# Antibody Fv variants against prophage PSSB64-02

The target was Prophage PSSB64-02, from Pseudomonas: MTLHQATIDEARDCARLFRLGRDIEGALKMVELIDRSMPLLGEMSAVDQAKGAQVLGEILACQERQDWIGLADWLEVEFVELF

The starting Fv, numbered sequentially along each chain, was: VH: EVQLVESGGGLVQPGGSLRLSCAASGFTFSNYWMNWVRQAPGKGLEWVGEINPKLFSYTTHYAESVKGRFTISRDDSKNSLYLQMNSLKTEDTAVYYCARDPYEFDGFNPNYDEEMPWGQGTTVTVSS VL: DIVMTQTPLSLSVTPGQPASISCKSSQSFDGPLVRMGFNWVLQKPGQSPQRLIYEVSKRDSGVPDRFSGSGSGTDFTLKISRVEAEDVGVYYCMQSYYGLTFGQGTKLEIK

Computed backbone of the complex, before any changes:
């Protein structure tokens, strides 16, 4: 399993936690996901890094306003498309 | 007011080592990618490598011609970029420039700056 | 790796006349985000390089409007509508998607 596929799988698992209303567990898992994703984004082009930062910014905005379903949507669609 | 100043160039024998520095001022250094670019006498520009900002874990990338011999690092607390050059070859003789990438990452907030400043260059001569 | 090929490699122009420089890349630069990383750089005699054009066609601050960039896919062009004496130097196309890759350079001289 590639690091990219593992990251995609983790993002989907994290989104599932948010959809189940397990937002504290989802948030903790998301911190781990983001930490592991940064080096992978660092291996990408400038434009892909900018796109990745924008996607992560939107995800964190969802968390700040406690929009857990929106956050799950971002993880399952836009975030996994980075990889 | 944005300035990049390279230093540390000089004469060195083949197989030797040299460390270049680039002092940055006038911008938030920690938010930017930084590059080393070189120019051999009478030749065109050649990219040497880059280092990402902290956000992307300081990941580095190198041109194939220097991979394994050169190491790029930075110290954000000193606004400084470094190039460690080992196992130098005569082909490494060049003026070495540091250049700021136009992308700024203020947190997860990317911004594309209209400027891409370069330093004045520092000369490395690899000769017997 | 991306290879950038410029033509011509040397250009001699009468003041006031137009000039045009081509750059072909080994990879396509189609799409909005991909286009952001195509640039033109000028190195005047005895000076450090300076960027002129970014995102294919956008002029850097202070660059005169006689400079224009265009292109898509693998083919890009820098045009100078009326060459002036201060335009002498070596022009490079540059990609900034995966590190920086430069063309071979085009030396512009005044005839």
């Amino acid at each position: 399993m590639t690091l990219h596929q593992a990251t995609i799988d983790e993002a989907r698992d994290c989104a599932r936690l948010f959809r189940l209303g397990r937002d504290i567990e989802g948030a903790l898992k998301m911190v781990e996901l983001i930490d592991r994703s940064m080096p992978l984004l660092g291996e990408m082009s400038a434009v892909d890094q900018a796109k990745g930062a924008q996607v992560l910014g939107e995800i964190l905005a969802c968390q700040e306003r406690q929009d857990w379903i929106g956050l799950a949507d971002w993880l399952e669609v836009e975030f996994v498309e980075l990889f | 007011e944005v300035q990049l100043v390279e230093s540390g160039g000089g004469l060195v024998q083949p197989g030797g080592s040299l460390r270049l520095s680039c002092a940055a001022s006038g911008f938030t250094f920690s938010n930017y990618w930084m590059n080393w670019v070189r120019q051999a006498p009478g030749k065109g520009l050649e990219w040497v490598g880059e280092i990402n900002p902290k956000l992307f874990s300081y990941t580095t990338h190198y041109a194939e011609s220097v991979k394994g011999r050169f190491t790029i690092s930075r110290d954000d607390s000193k606004n400084s970029l470094y190039l460690q050059m080992n196992s130098l070859k005569t082909e490494d003789t060049a003026v070495y420039y540091c250049a700021r990438d136009p992308y700024e990452f203020d947190g997860f907030n990317p911004n594309y700056d209209e400027e891409m400043p370069w330093g004045q260059g520092t000369t490395v001569t690899v000769s017997s | 790796d991306i290879v950038m090929t410029q033509t011509p490699l040397s250009l001699s122009v009468t003041p006031g006349q137009p000039a045009s420089i081509s750059c072909k890349s080994s990879q396509s630069f189609d799409g909005p985000l991909v286009r952001m990383g195509f640039n033109w750089v000028l190195q005047k005699p005895g000076q450090s390089p300076q960027r002129l054009i970014y995102e294919v066609s956008k002029r850097d601050s202070g660059v005169p409007d006689r400079f224009s960039g265009s292109g898509s896919g693998t083919d890009f062009t820098l045009k100078i509508s009326r060459v002036e004496a201060e335009d002498v130097g070596v022009y490079y196309c540059m990609q900034s998607y995966y590190g920086l890759t430069f063309g071979q350079g085009t030396k512009l001289e005044i005839k």

Every structure and every change in binding described here was predicted by a computer model, and none was measured.

1. The first step combined heavy Y103R and heavy F108I, and predicted binding was far weaker. In the starting design, heavy Tyr103 lay against target Ala46 and Ala50, while heavy Phe108 covered target Met38, Ala53, Leu56 and Leu60. These nonpolar helical surfaces may have suited neither a charged arginine nor a shorter, branched isoleucine. The variant could not be placed reliably, and the starting design remained the parent.

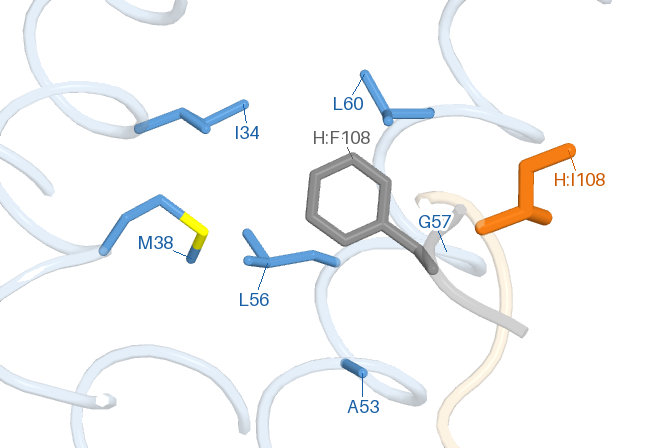
Heavy F108I is overlaid on the parent's pose, with the old side chain gray, the new one orange, and target residues including Met38, Ala53, Leu56 and Leu60 blue. Only one of the repeated predictions is pictured each time, with dashes for its possible hydrogen bonds; only those that persist from model to model count as bonds in the text.

2. Heavy Y103W with light L33E strengthened predicted binding. The larger ring of heavy Trp103 kept target Ala46 and Ala50 and also reached Val47. Light Glu33 touched target Val47, as the leucine had, and added a salt bridge to target Lys51. Either gain could have helped, and both mutations entered the new parent.

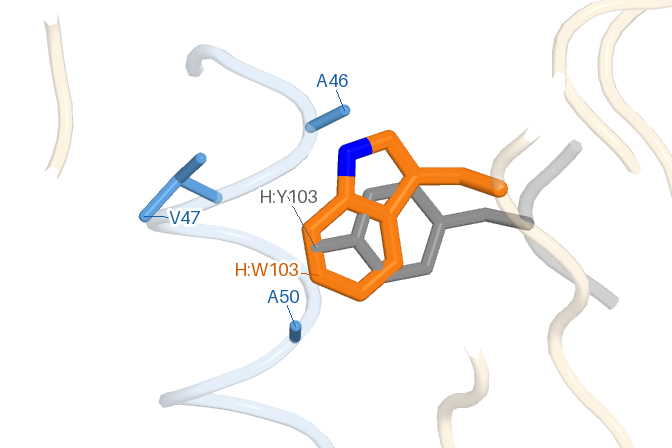
Heavy Y103W is shown with target Ala46, Val47 and Ala50.

3. Heavy F108V, on its own, made predicted binding much weaker. The parent's phenylalanine had spanned target Ala53, Leu56, Gly57 and Leu60. Valine is also hydrophobic, but it was probably too short to cover that stretch of helix, although no dependable structure emerged to confirm this.

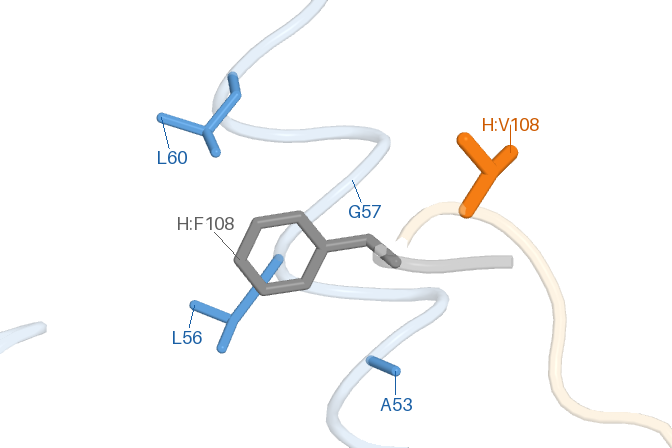
Heavy F108V is overlaid on the parent's pose beside target Ala53, Leu56, Gly57 and Leu60.

4. With heavy W33S and heavy F56S, predicted binding fell steeply. Heavy Trp33 had contacted target Ser45, Ala46 and Gln49, hydrogen bonding to the last, and heavy Phe56 had rested on target Met38, Leu41, Gly42 and Gln49. Two serines offered much less surface to bury. The complex was left uncertain, as was each mutation's share of the loss.

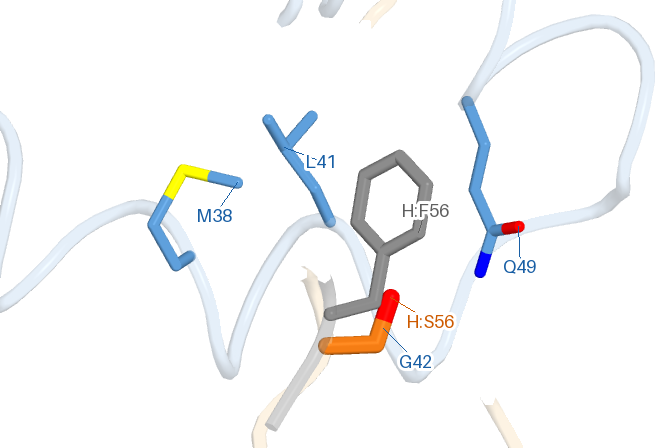
Heavy F56S is superimposed on the parent's pose near target Met38, Leu41, Gly42 and Gln49.

5. Pairing heavy P110F with light E33Y gave far weaker predicted binding. Heavy Pro110 had sat against target Ala50 and Gln54, and light Glu33 had paired with target Lys51. The variant had no trustworthy placement, but a bulky phenylalanine may have crowded the helix or reshaped heavy CDR3, while tyrosine gave up the charge needed for the salt bridge.

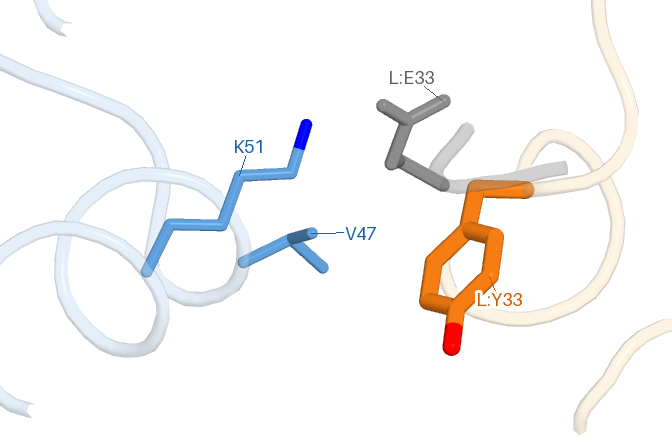
Light E33Y is laid onto the parent's pose next to target Val47 and Lys51.

6. Heavy F56S together with light Y97S weakened predicted binding greatly. One ring was removed from the patch around target Met38 and Leu41, and the other from target Ser45 and Val47. Lost packing was a plausible cause, though the model could not settle where the serines lay.

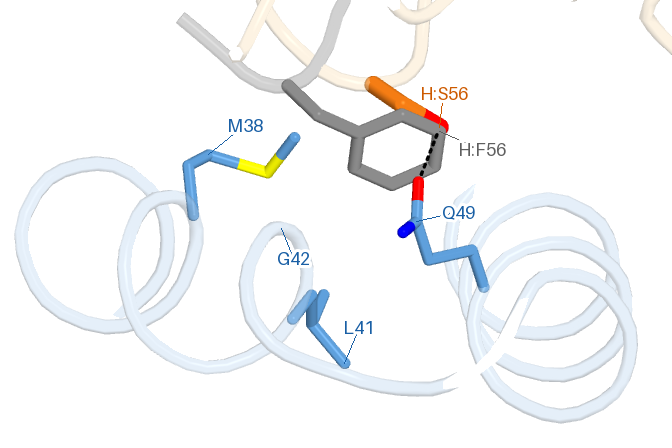
Heavy F56S appears with target Met38, Leu41, Gly42 and Gln49.

7. Heavy F56D and heavy F105V left predicted binding far below the parent's. Aspartate brought a charge to a position that had faced nonpolar target Met38 and Leu41, where shedding water would probably be costly. Valine replaced a ring that had lain along target Gln49, Ala50 and Ala53. The new contacts could not be assigned with confidence.

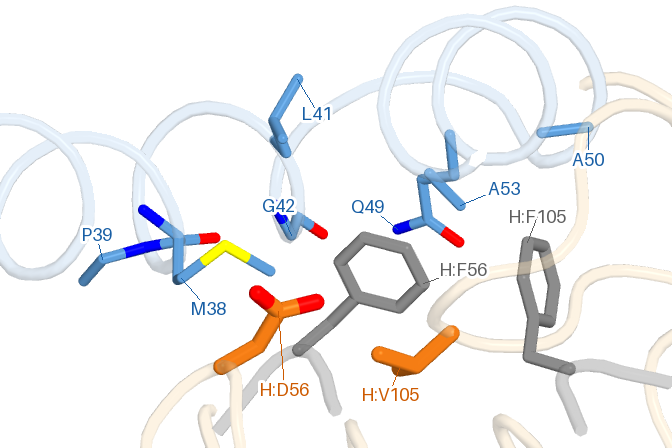
Heavy F56D and F105V are overlaid on the parent's pose among target residues including Met38, Leu41, Gln49, Ala50 and Ala53.

8. Light E33N and light G37E produced stronger predicted binding. Light Asn33 gave up the salt bridge to target Lys51, stayed on Val47 and hydrogen bonded to Asp48. Light Glu37 reached target Val47, where glycine had made no steady contact. Light Tyr97 also gained packing and a hydrogen bond with target Asp48, and heavy Phe105 reached target Ala46. Together these gains apparently outweighed the lost charge pair, and the variant became the parent.

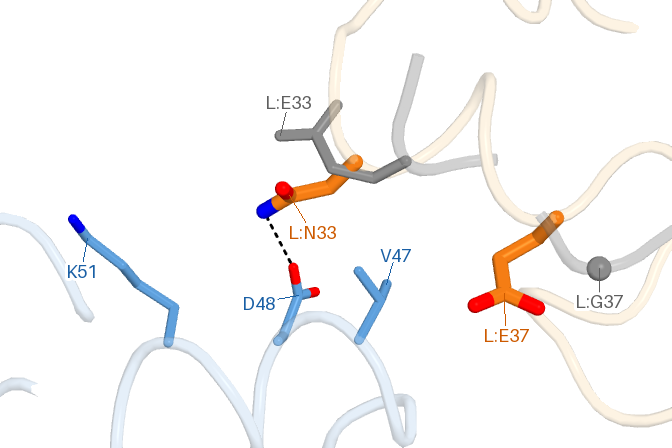
Light E33N and G37E are shown with target Val47, Asp48 and Lys51.

9. After heavy W103E and light Y97N, predicted binding was much weaker. Heavy Glu103 only grazed target Ala46 and Ala50, which tryptophan had covered along with Val47. Light Asn97 hydrogen bonded to the backbone of target Ala46 and Val47 but lost the tyrosine's contacts with Ser45 and Asp48. Light Asn33 also slipped off target Val47. The new hydrogen bonds seemingly could not repay the lost packing.

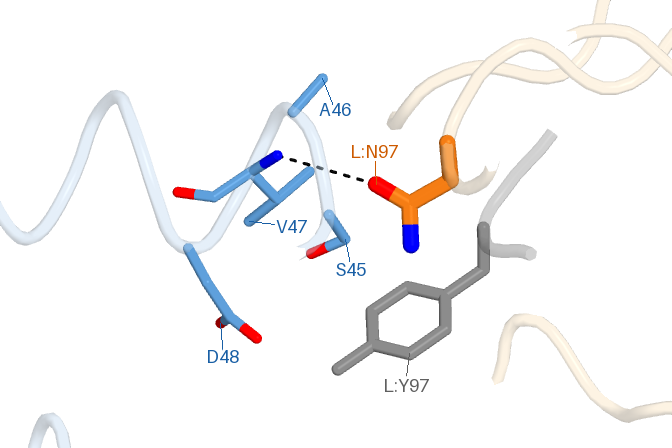
Light Y97N is drawn beside target Ser45, Ala46, Val47 and Asp48.

10. The single mutation heavy N52S weakened predicted binding. Asparagine had hydrogen bonded to the backbone of target Gly42, whereas serine made no lasting contact, probably because it fell short. The hydrogen bond between light Asn33 and target Asp48 disappeared too.

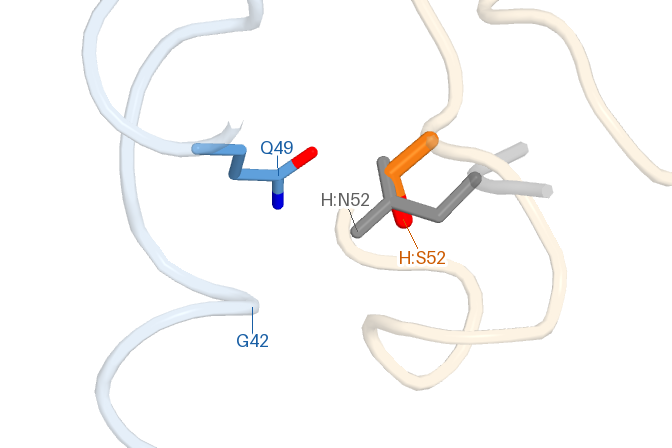
Heavy N52S is shown near target Gly42 and Gln49.

11. Heavy W103L with heavy P110W caused a large drop in predicted binding. Heavy Trp103 had covered target Ala46, Val47 and Ala50, and heavy Pro110 had fitted against target Ala50, Ala53 and Gln54. Shrinking one residue and enlarging the other may have spoiled the loop's fit along the helix, but no reliable arrangement was found.

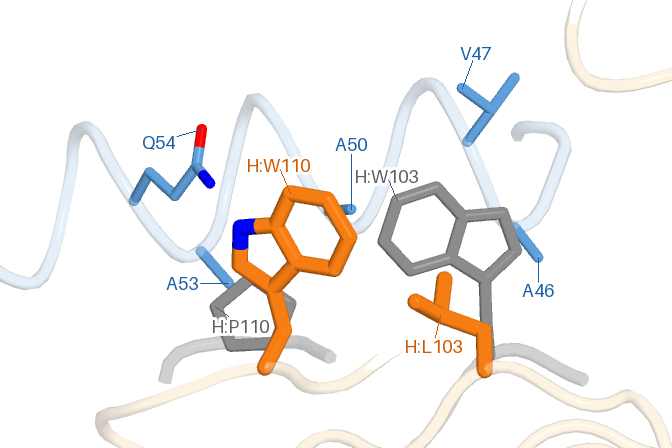
Heavy W103L and P110W are laid onto the parent's pose along target Ala46, Val47, Ala50, Ala53 and Gln54.

12. Heavy N52L and light N33L made predicted binding far weaker. The leucines still touched target Gly42 and Val47, respectively, but could not form the asparagines' hydrogen bonds to the Gly42 backbone and Asp48. Three heavy-chain aromatics each lost some packing, although light Tyr97 and Tyr98 gained contacts. Taken with step 10, this suggested that the amide at heavy 52 mattered.

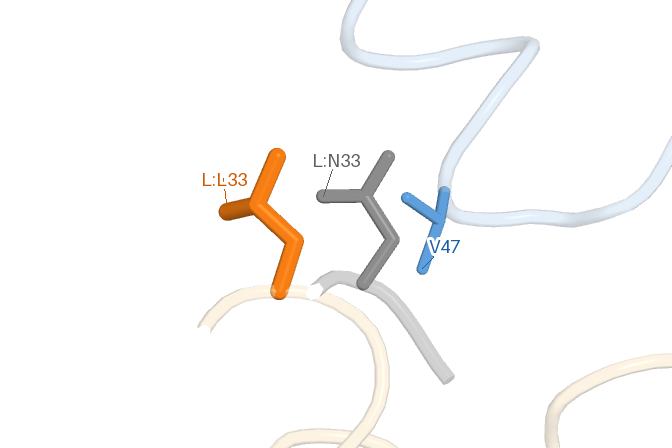
Light N33L is shown by target Val47, with the parent laid onto the variant's pose.

13. Heavy W33T led to stronger predicted binding. Tryptophan had contacted target Ser45, Ala46 and Gln49, yet threonine had no consistent contact, and heavy Phe105 and light Tyr97 lost some packing as well. Heavy Thr59 gained a hydrogen bond to the backbone of target Gly42, perhaps because the smaller residue let heavy CDR2 settle differently. The contacts explained the result only in part. This variant became the parent.

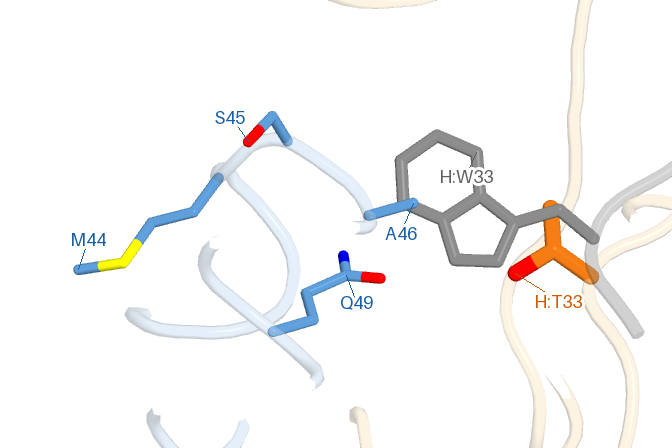
Heavy W33T appears with target Met44, Ser45, Ala46 and Gln49.

14. With light Y97L, predicted binding grew stronger. In the parent, the tyrosine touched only target Ser45. Leucine kept that contact, packed against target Val47 and formed a main-chain hydrogen bond with the backbone of target Ala46, although heavy Trp103 lost its contact with that alanine. The smaller side chain may have let light CDR3 lie closer. The mutation was carried forward.

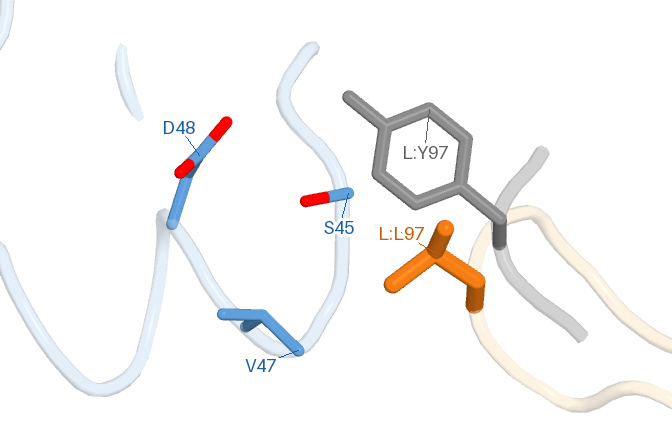
Light Y97L is drawn with target Ser45, Val47 and Asp48.

15. Heavy F56I plus light Y98N sharply weakened predicted binding. Heavy Phe56 had covered target Met38, Leu41, Gly42 and Gln49, and light Tyr98 had leaned on target Ser45. Isoleucine kept the hydrophobicity but lacked a flat face to lay over the glycine. That may have mattered, but the binding geometry was unresolved and the lost tyrosine could also have been responsible.

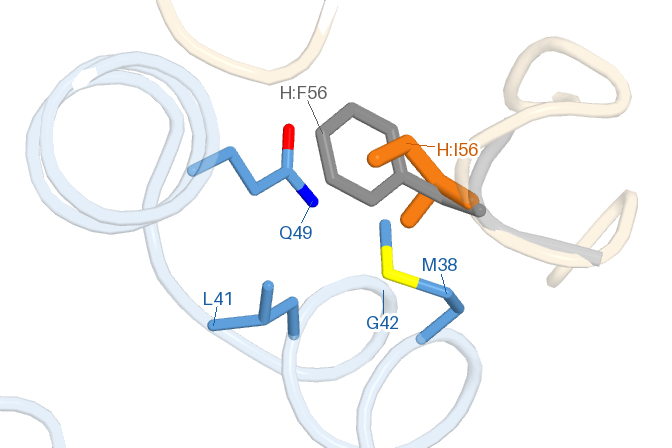
Heavy F56I is superimposed on the parent's pose by target Met38, Leu41, Gly42 and Gln49.

16. Heavy S57T and light L97F left predicted binding about the same. Heavy Thr57 touched target Pro39 just as serine had. Light Phe97 kept target Ser45 but lost Val47 and the backbone bond to Ala46. Elsewhere, heavy Trp103 regained target Ala46 and heavy Thr59 left target Pro39. The changes may have balanced out, and the parent was retained.

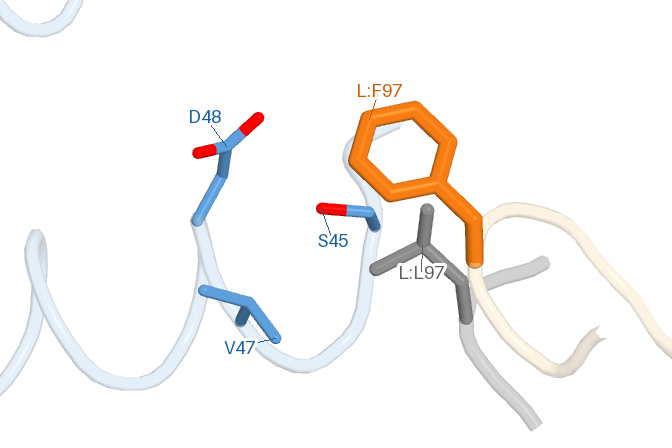
Light L97F is shown beside target Ser45, Val47 and Asp48.

17. With heavy F108E, predicted binding was essentially unchanged. Glutamate kept target Leu56 and Leu60 and added Gly57, but lost Met38 and Ala53, and heavy Leu55 and Phe56 also parted from that methionine. Compared with valine in step 3, albeit in a different parent, this suggested that reach mattered more than aromaticity here. The mutation was not kept.

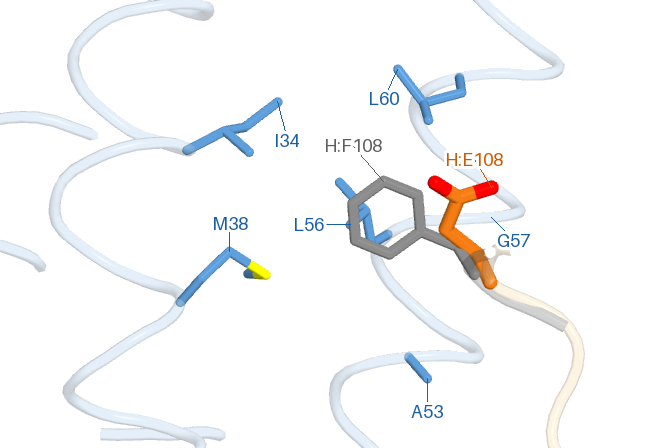
Heavy F108E appears among target Ile34, Met38, Ala53, Leu56, Gly57 and Leu60.

The best design came from step 14, with predicted binding far stronger than the starting design's. It carried heavy W33T and Y103W and light L33N, G37E and Y97L: VH: EVQLVESGGGLVQPGGSLRLSCAASGFTFSNYTMNWVRQAPGKGLEWVGEINPKLFSYTTHYAESVKGRFTISRDDSKNSLYLQMNSLKTEDTAVYYCARDPWEFDGFNPNYDEEMPWGQGTTVTVSS VL: DIVMTQTPLSLSVTPGQPASISCKSSQSFDGPNVRMEFNWVLQKPGQSPQRLIYEVSKRDSGVPDRFSGSGSGTDFTLKISRVEAEDVGVYYCMQSLYGLTFGQGTKLEIK

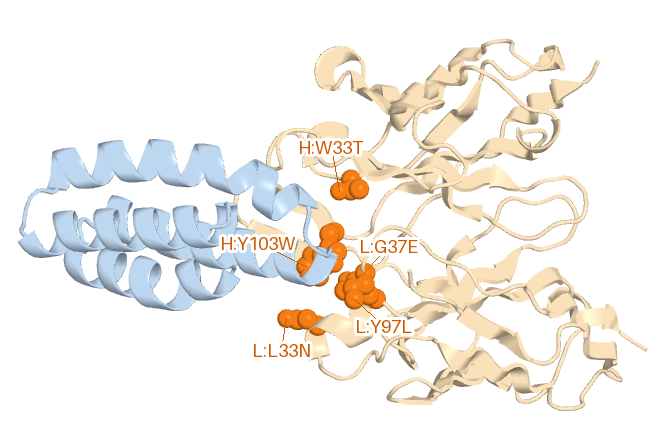
The whole final complex is shown with the target pale blue, the binder pale orange, and side chains that differ from the start as orange spheres.

Overall, the predictions favored broad side chains over the target's helices: heavy Phe56 on target Met38, Leu41 and Gly42, and heavy Trp103 and Phe105 around target Ala50, beside a compact heavy Pro110. The evidence for these came from paired mutations. Heavy 108 appeared to need enough length to reach target Leu56 and Leu60, which both phenylalanine and glutamate supplied.

They also favored hydrogen bonds to the target's backbone, from heavy Asn52 and Thr59 to Gly42 and from light Leu97 to Ala46. Light Asn33, Glu37 and Leu97 gathered around target Val47, and threonine was preferred to tryptophan at heavy 33 despite touching less of the target.

The predictions argued against serine at heavy 52 and valine at heavy 108. Less certainly, because other mutations came with them, they also disfavored removing the rings at heavy 56, 103 and 105 or putting a bulky aromatic at heavy 110.